A surface where leucines, valines and isoleucines lie among acidic and basic residues poses a chemical problem: a binder must cover the greasy patches without stranding the charges beside them. The largely helical site considered here, on a group 1 truncated hemoglobin from Gammaproteobacteria, is such a surface. Every structure and binding outcome below is a computational prediction, and none is measured.

Target sequence: MRFLPLALAQAALLSLIACAQQPAQDASLYQDLGEQPGITRIVEGMLLNIAGDRRVVRHFEDIDIVRLRDKLVEQICVEAGGPCIYTGDSMEESHKGQQLTPSDFNALVENLQDAMDQQGIAVTAQNRLLARLAPMREQVIDR

Starting nanobody sequence: EVQLVESGGGLVQAGGSLRLSCVASGIINDDNLLAWYRQPPGNERDWVATIFSELPREADSVKGRFTVSRDNAKNTLYLQMNSLEPEDTATYYCWDWTNRIWGQGTLVTVSS

Numbering runs sequentially along each chain, without an antibody scheme. Mutated residues belong to the binder, and the residues they contact belong to the target. Each design is built from and compared with the reference, the best design so far, which is initially the starting nanobody.

Problem. Binder Arg57, in CDR2, lies against Leu48 and hydrogen-bonds to Asn49 and Gln118. What follows from Arg57 to Glu?

Solution. Predicted binding is essentially unchanged, and the reference stays. Glu keeps the Leu48 contact but neither hydrogen bond, suggesting that a long polar side chain can suffice in this design.

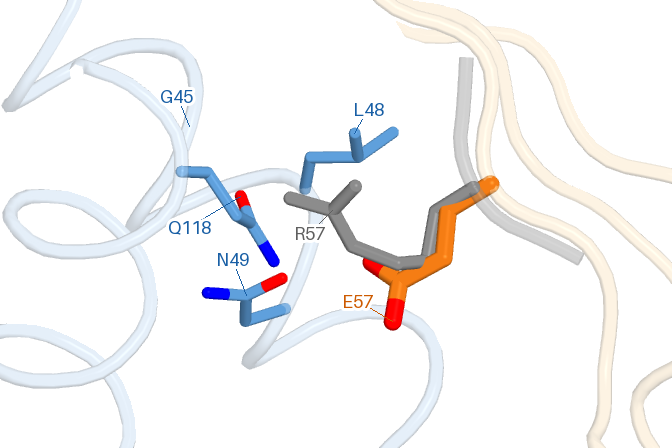
Arg57 to Glu beside target Leu48, Asn49 and Gln118, with the old side chain gray, the new one orange and target residues blue. Each close-up shows one of several predicted models, with close polar atoms joined by dashes; the text goes by what most predictions agree on, which may be fewer bonds.

Problem. Binder Phe52, in CDR2, nestles among Glu44, Leu47, Leu48, Ile65 and Arg69. What does Phe52 to Leu do?

Solution. The design scores level with the reference and is not kept. Leu no longer reaches Ile65 or Arg69 but still meets Glu44, Leu47 and Leu48, which may be the part of the patch that matters most.

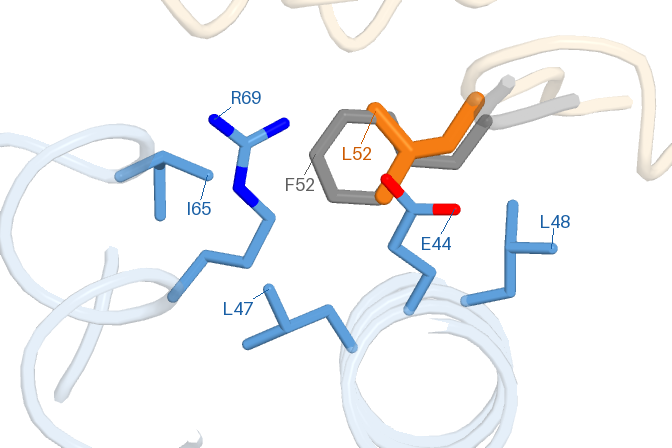
Phe52 to Leu with target Glu44, Leu47, Leu48, Ile65 and Arg69.

Problem. How does Phe52 to Ile fare in the same patch?

Solution. It scores below the reference, and no reliable binding arrangement emerges. Ile is as greasy as Leu but branches next to the backbone, so shape is the likely difficulty.

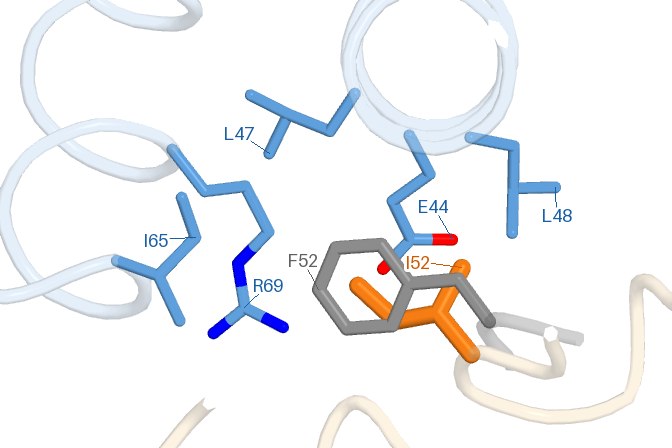
Phe52 to Ile with target Glu44, Leu47, Leu48, Ile65 and Arg69.

Problem. In the binder's CDR2, Thr50 rests on Leu48 and Ser53 hydrogen-bonds to Glu44, while Thr98 in CDR3 grazes Val66. What comes of Thr50 to Ile, Ser53 to Gly and Thr98 to Pro together?

Solution. Computed binding goes down, and the binder's placement is uncertain. Gly cannot supply the serine hydroxyl and Pro constrains its loop, but no single mutation can be blamed.

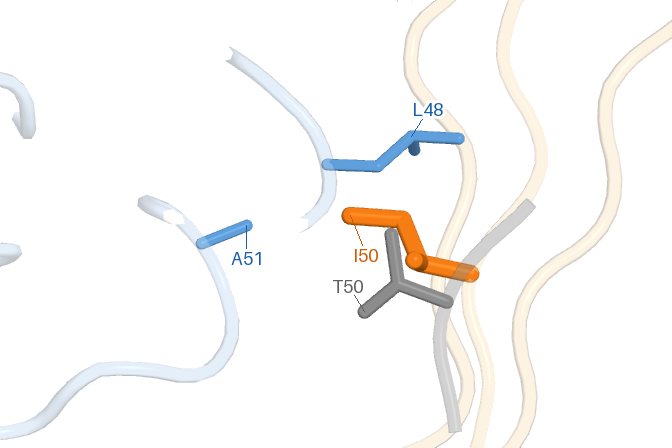
Thr50 to Ile with target Leu48 and Ala51.

Problem. Binder Pro56, in CDR2, has no lasting contact with the target. What happens with Pro56 to Thr?

Solution. The predicted gain is large, and this design becomes the reference. Thr only brushes Leu48, and binder Trp97 picks up Glu61, as it also does in designs that gain nothing. These contacts hardly explain the result; removing proline's ring may let the backbone settle more favorably.

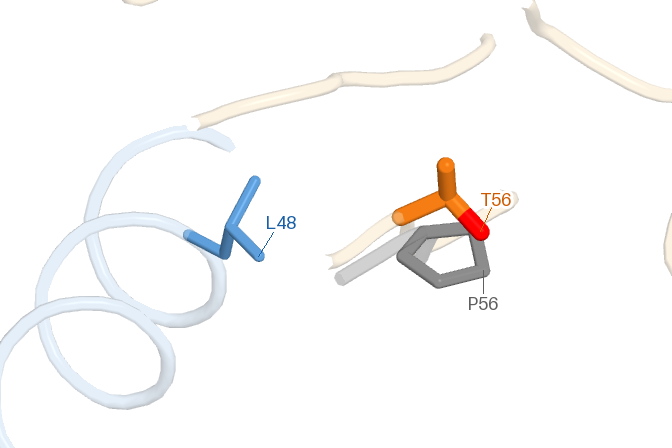
Pro56 to Thr with target Leu48.

Problem. With Thr56 in place, binder Phe52 touches Glu44, Leu47, Leu48 and Ile65. What does Phe52 to Leu do now?

Solution. Again predicted binding holds steady, and Phe stays. Leu gives up Ile65 and keeps the rest, supporting the idea that the ring's extra reach is dispensable.

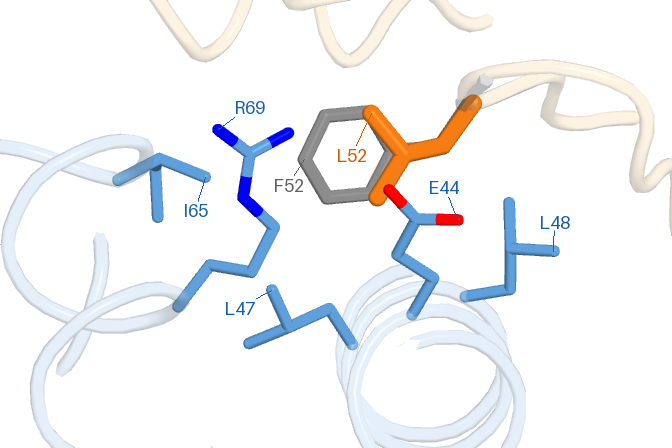
Phe52 to Leu with target Glu44, Leu47, Leu48 and Ile65.

Problem. Binder Leu55, in CDR2, leans on Glu44. What is the effect of Leu55 to Tyr?

Solution. The design is predicted to bind much more weakly. Tyr contacts Arg41 instead. Elsewhere, binder Asp31 loses Val66 and binder Arg100 loses a hydrogen bond to the Asp62 backbone, although a salt bridge forms between binder Glu44 and target Arg54. The bulky ring may disturb how the whole binder sits.

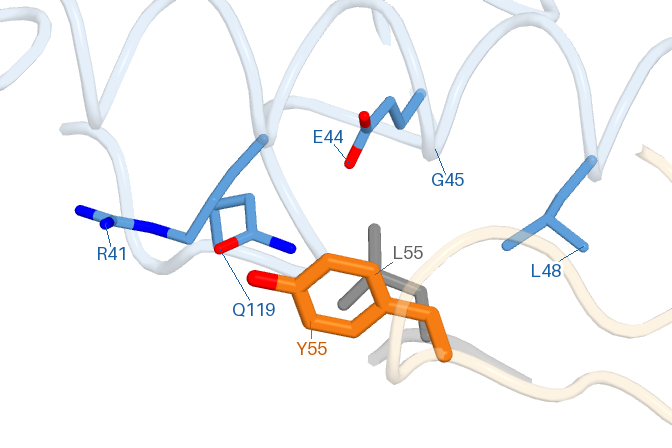
Leu55 to Tyr with target Arg41, Glu44 and Leu48.

Problem. Binder Trp97, in CDR3, covers Ala51, Val57, Phe60 and Glu61. How does Trp97 to Phe compare?

Solution. Predicted binding is improved, making this the new reference. Phe keeps Ala51 and Val57 and trades the others for Ile65. Binder Thr50 gains Ala51 and binder Arg100 forms a salt bridge with Asp62, though binder Phe52 loses Leu48. The smaller, wholly nonpolar ring plausibly fits these aliphatic residues more snugly.

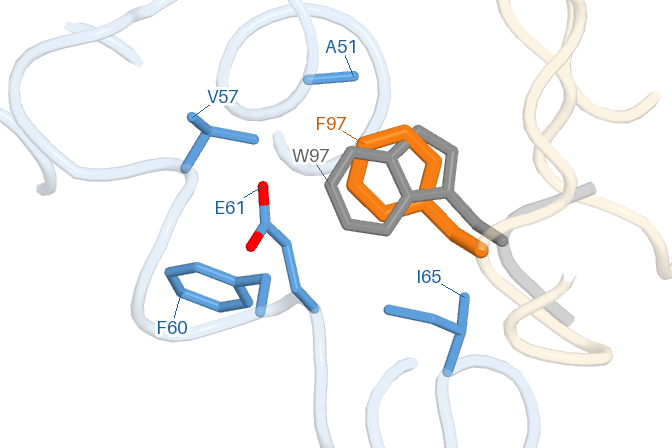
Trp97 to Phe with target Ala51, Val57, Phe60, Glu61 and Ile65.

Problem. Binder Thr98 makes only glancing contact with Ile65 and Val66. Where does Thr98 to Asn lead?

Solution. There is no clear predicted gain or loss, so the reference stands. Asn settles against Ile65, and one small polar residue appears to serve as well as another.

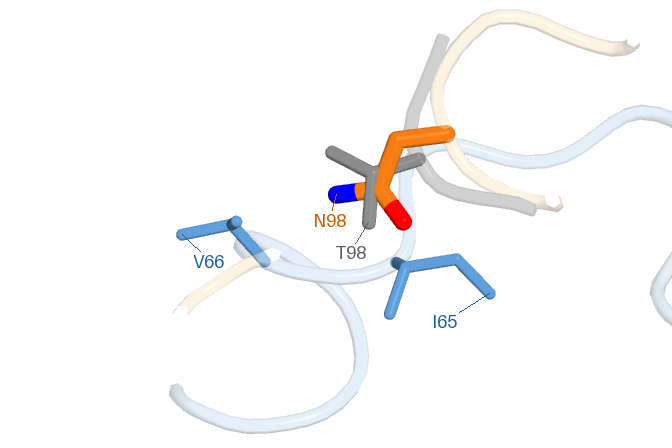
Thr98 to Asn with target Ile65 and Val66.

Problem. Binder Asp31, in CDR1, touches Val66 and pairs with Arg69. Binder Thr56 skims Leu48, and binder Arg100, in CDR3, lies along Glu61 and pairs with Asp62. What follows from Asp31 to Trp, Thr56 to Ile and Arg100 to Asn?

Solution. Computed binding falls sharply, leaving no trustworthy model of the complex. Removing the charges behind these salt bridges is a plausible cause, but the mutations are not separated.

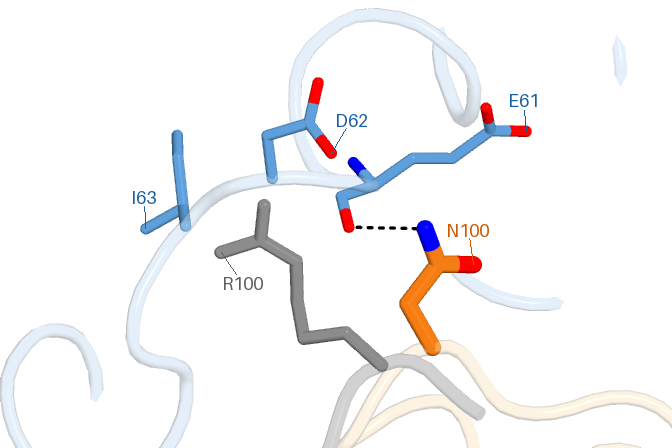
Arg100 to Asn with target Glu61, Asp62 and Ile63.

Problem. Binder Thr98 still sits at the edge of Ile65 and Val66. What about Thr98 to Tyr?

Solution. This design scores below the reference. Tyr rests on Val66 and binder Phe52 regains Leu48, so the contacts do not explain the loss. A large ring may be awkward where Thr and Asn fit.

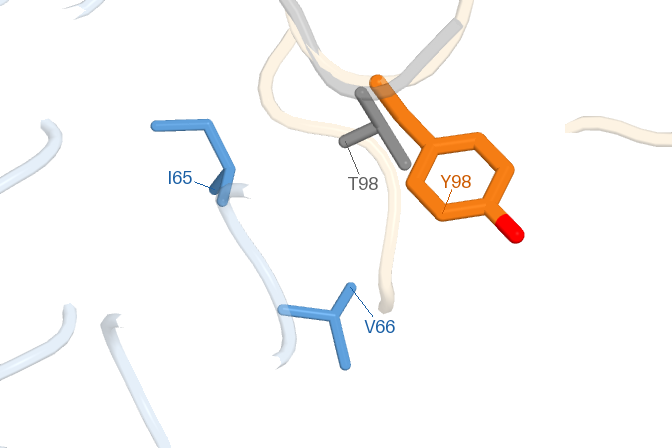
Thr98 to Tyr with target Ile65 and Val66.

Problem. Binder Leu55 contacts Glu44, Thr98 borders Ile65 and Val66, and Arg100 meets Glu61 and Asp62. What results from Leu55 to Gly, Thr98 to Asn and Arg100 to Lys?

Solution. The design is predicted to bind more tightly and becomes the reference. Gly barely reaches Leu48, and Asn lies on Ile65. Lys lacks the Asp62 salt bridge but stays against Glu61 and Asp62, hydrogen-bonding to the backbone of Glu61 and Ile63. Binder Phe52 recovers Leu48, and binder Arg57 bonds to the Gly45 backbone. Since Asn98 alone makes no difference, Gly55, Lys100 or the combination is probably responsible.

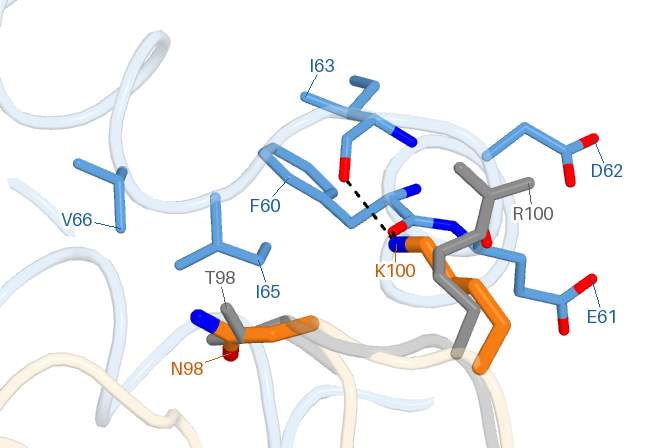
Arg100 to Lys and Thr98 to Asn with target Glu61, Asp62, Ile63 and Ile65.

Problem. Binder Arg57 now lies on Leu48 and hydrogen-bonds to Asn49, Gln118 and the Gly45 backbone. What does Arg57 to Leu do?

Solution. Predicted binding is greatly reduced, and the binder finds no dependable position. Leu cannot satisfy those polar partners. Because Glu is tolerated earlier without such bonds, the need may be for length and polarity, or this reference may rely more on Arg.

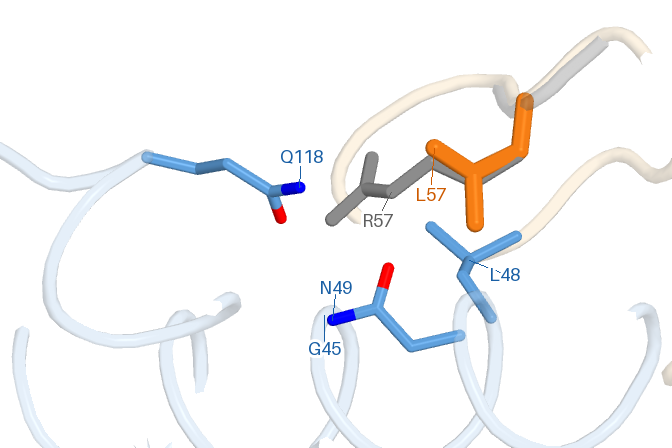
Arg57 to Leu, laid onto the earlier design's pose, with target Gly45, Leu48, Asn49 and Gln118.

Problem. Binder Leu33, in CDR1, touches Ala51 and Ile65. Binder Phe52 spans Glu44, Leu47, Leu48, Ile65 and Arg69, and Thr56 grazes Leu48. How do Leu33 to Tyr, Phe52 to Leu and Thr56 to Trp fare together?

Solution. The result is a predicted loss. Tyr adds hydrogen bonds to the backbone of Leu47 and Ala51, Leu withdraws from Ile65 and Arg69, and Trp scarcely touches Leu48. Binder Arg57 loses its Gly45 bond. Leu52 alone is harmless in earlier designs, so suspicion falls on the bulky newcomers.

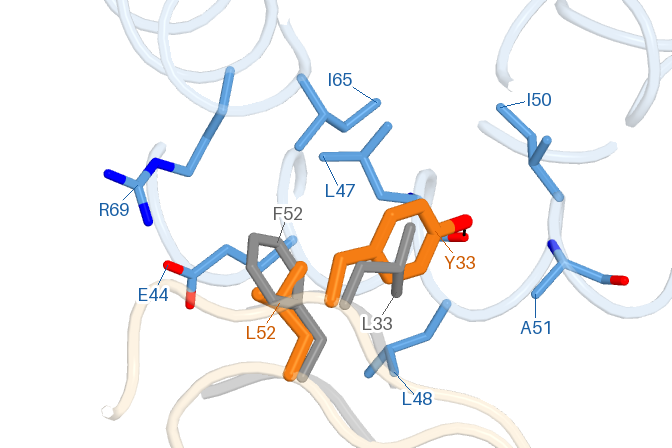
Leu33 to Tyr and Phe52 to Leu with target Leu47, Leu48, Ala51 and Ile65.

Problem. Binder Leu33 meets Ala51 and Ile65, Ile51 in CDR2 brushes Leu48, and Arg57 bonds to Gly45, Asn49 and Gln118. What comes of Leu33 to Phe, Ile51 to Leu and Arg57 to Val?

Solution. The design scores far below the reference, with no convincing docked structure. Val57 in the binder is nonpolar like Leu and may fail similarly, though the other mutations could contribute.

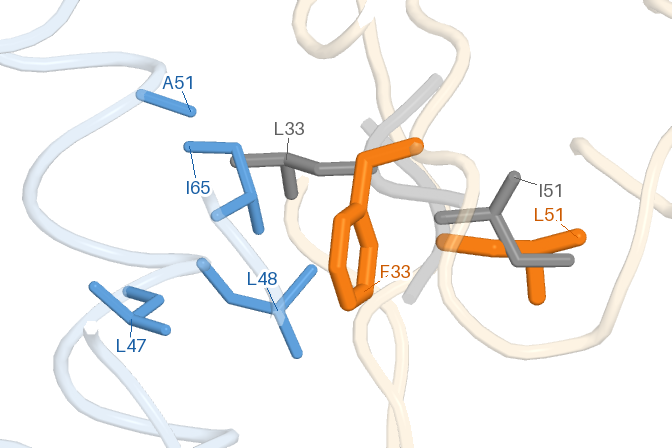
Leu33 to Phe and Ile51 to Leu, laid onto the earlier design's pose, with target Leu47, Leu48, Ala51 and Ile65.

Problem. Binder Ser53 hydrogen-bonds to Glu44, Arg57 holds its polar partners around Leu48, and Phe97 covers Ala51, Val57 and Ile65. What happens with Ser53 to Thr, Arg57 to Thr and Phe97 to Thr?

Solution. Computed binding drops steeply, and the binder shifts on the target. Thr53 still bonds to Glu44, but Thr57 only grazes Gln119, and Thr97 makes faint contact with Leu47, Leu48, Ala51 and Ile65. Shortening both Arg57 and Phe97 probably removes anchors, though their shares are unknown.

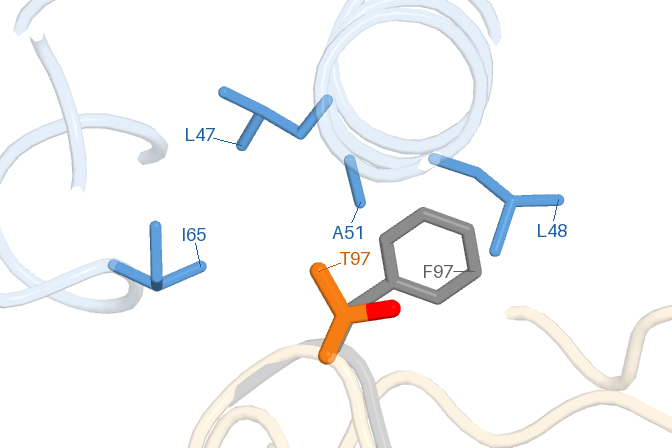
Phe97 to Thr, with the old binder laid onto the new pose, beside target Leu47, Leu48, Ala51 and Ile65.

Problem. Binder Asp30, in CDR1, has no consistent partner, Phe52 fills the patch around Leu47, and Phe97 meets Ala51, Val57 and Ile65. What follows from Asp30 to Asn, Phe52 to Leu and Phe97 to Trp?

Solution. Predicted binding is about the same, and the reference stays. Asn remains unengaged, Leu again forgoes Ile65 and Arg69, and Trp exchanges Ala51 for Phe60. The earlier advantage of Phe97 may therefore depend on its surroundings.

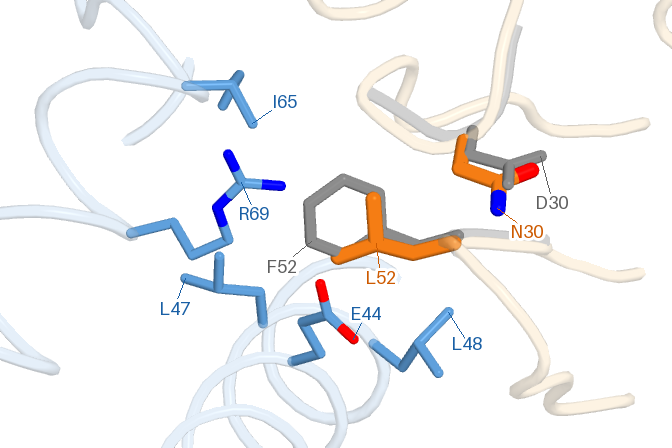
Phe52 to Leu and Asp30 to Asn with target Glu44, Leu47, Leu48, Ile65 and Arg69.

Problem. Binder Thr56 only skims Leu48. What is the effect of Thr56 to Val?

Solution. The two designs score alike, and Thr is retained. Val touches Leu48 just as lightly, so the hydroxyl seems unnecessary, consistent with the earlier gain coming from removing proline.

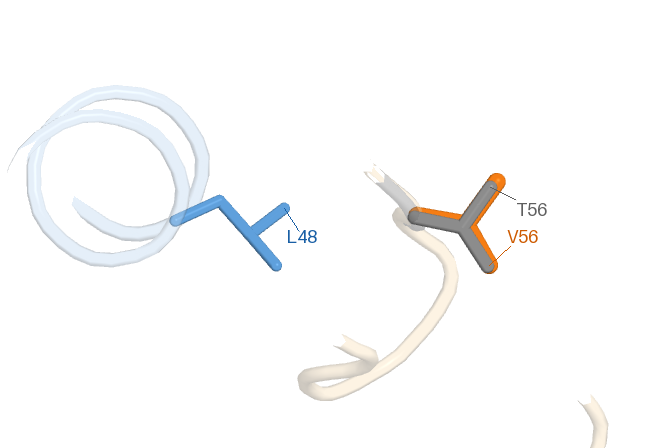
Thr56 to Val with target Leu48.

The best design overall carries Leu55 to Gly, Pro56 to Thr, Trp97 to Phe, Thr98 to Asn and Arg100 to Lys. It scores far above the starting nanobody, with a confidently predicted interface.

Final sequence: EVQLVESGGGLVQAGGSLRLSCVASGIINDDNLLAWYRQPPGNERDWVATIFSEGTREADSVKGRFTVSRDNAKNTLYLQMNSLEPEDTATYYCWDFNNKIWGQGTLVTVSS

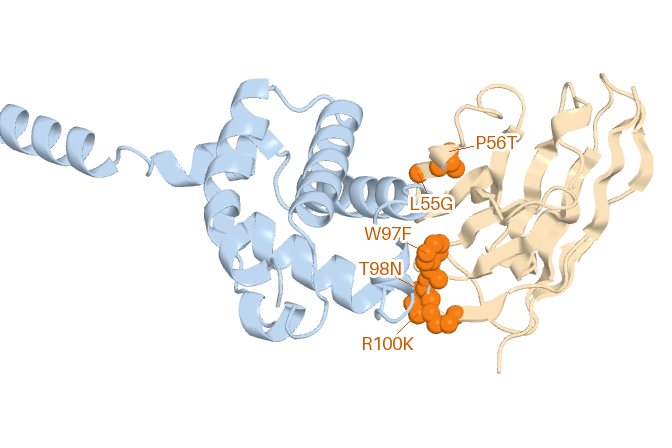
The whole final complex, with the target pale blue, the binder pale orange and side chains that differ from the start as orange spheres.

For this target, the predictions favor a nonpolar center: binder Phe52 or Leu52 against target Leu47 and Leu48, and an aromatic at binder 97, preferably Phe, against target Ala51, Val57 and Ile65. Binder Leu33 and Thr50 complete that packing. Around it, the best model pairs binder Asp31 with target Arg69, binder Ser53 with target Glu44, binder Arg57 with target Asn49 and Gln118, and binder Lys100 with the target loop at Glu61 to Ile63. Binder framework residues Glu44 and Asp46 form salt bridges with target Arg54.

At the binder's margins, the predictions favor small side chains: Thr or Val at 56, Thr or Asn at 98, and Gly at 55, though Gly is tested only in combination. They disfavor Pro56, Ile52, Tyr at 55 or 98, and a nonpolar replacement for Arg57.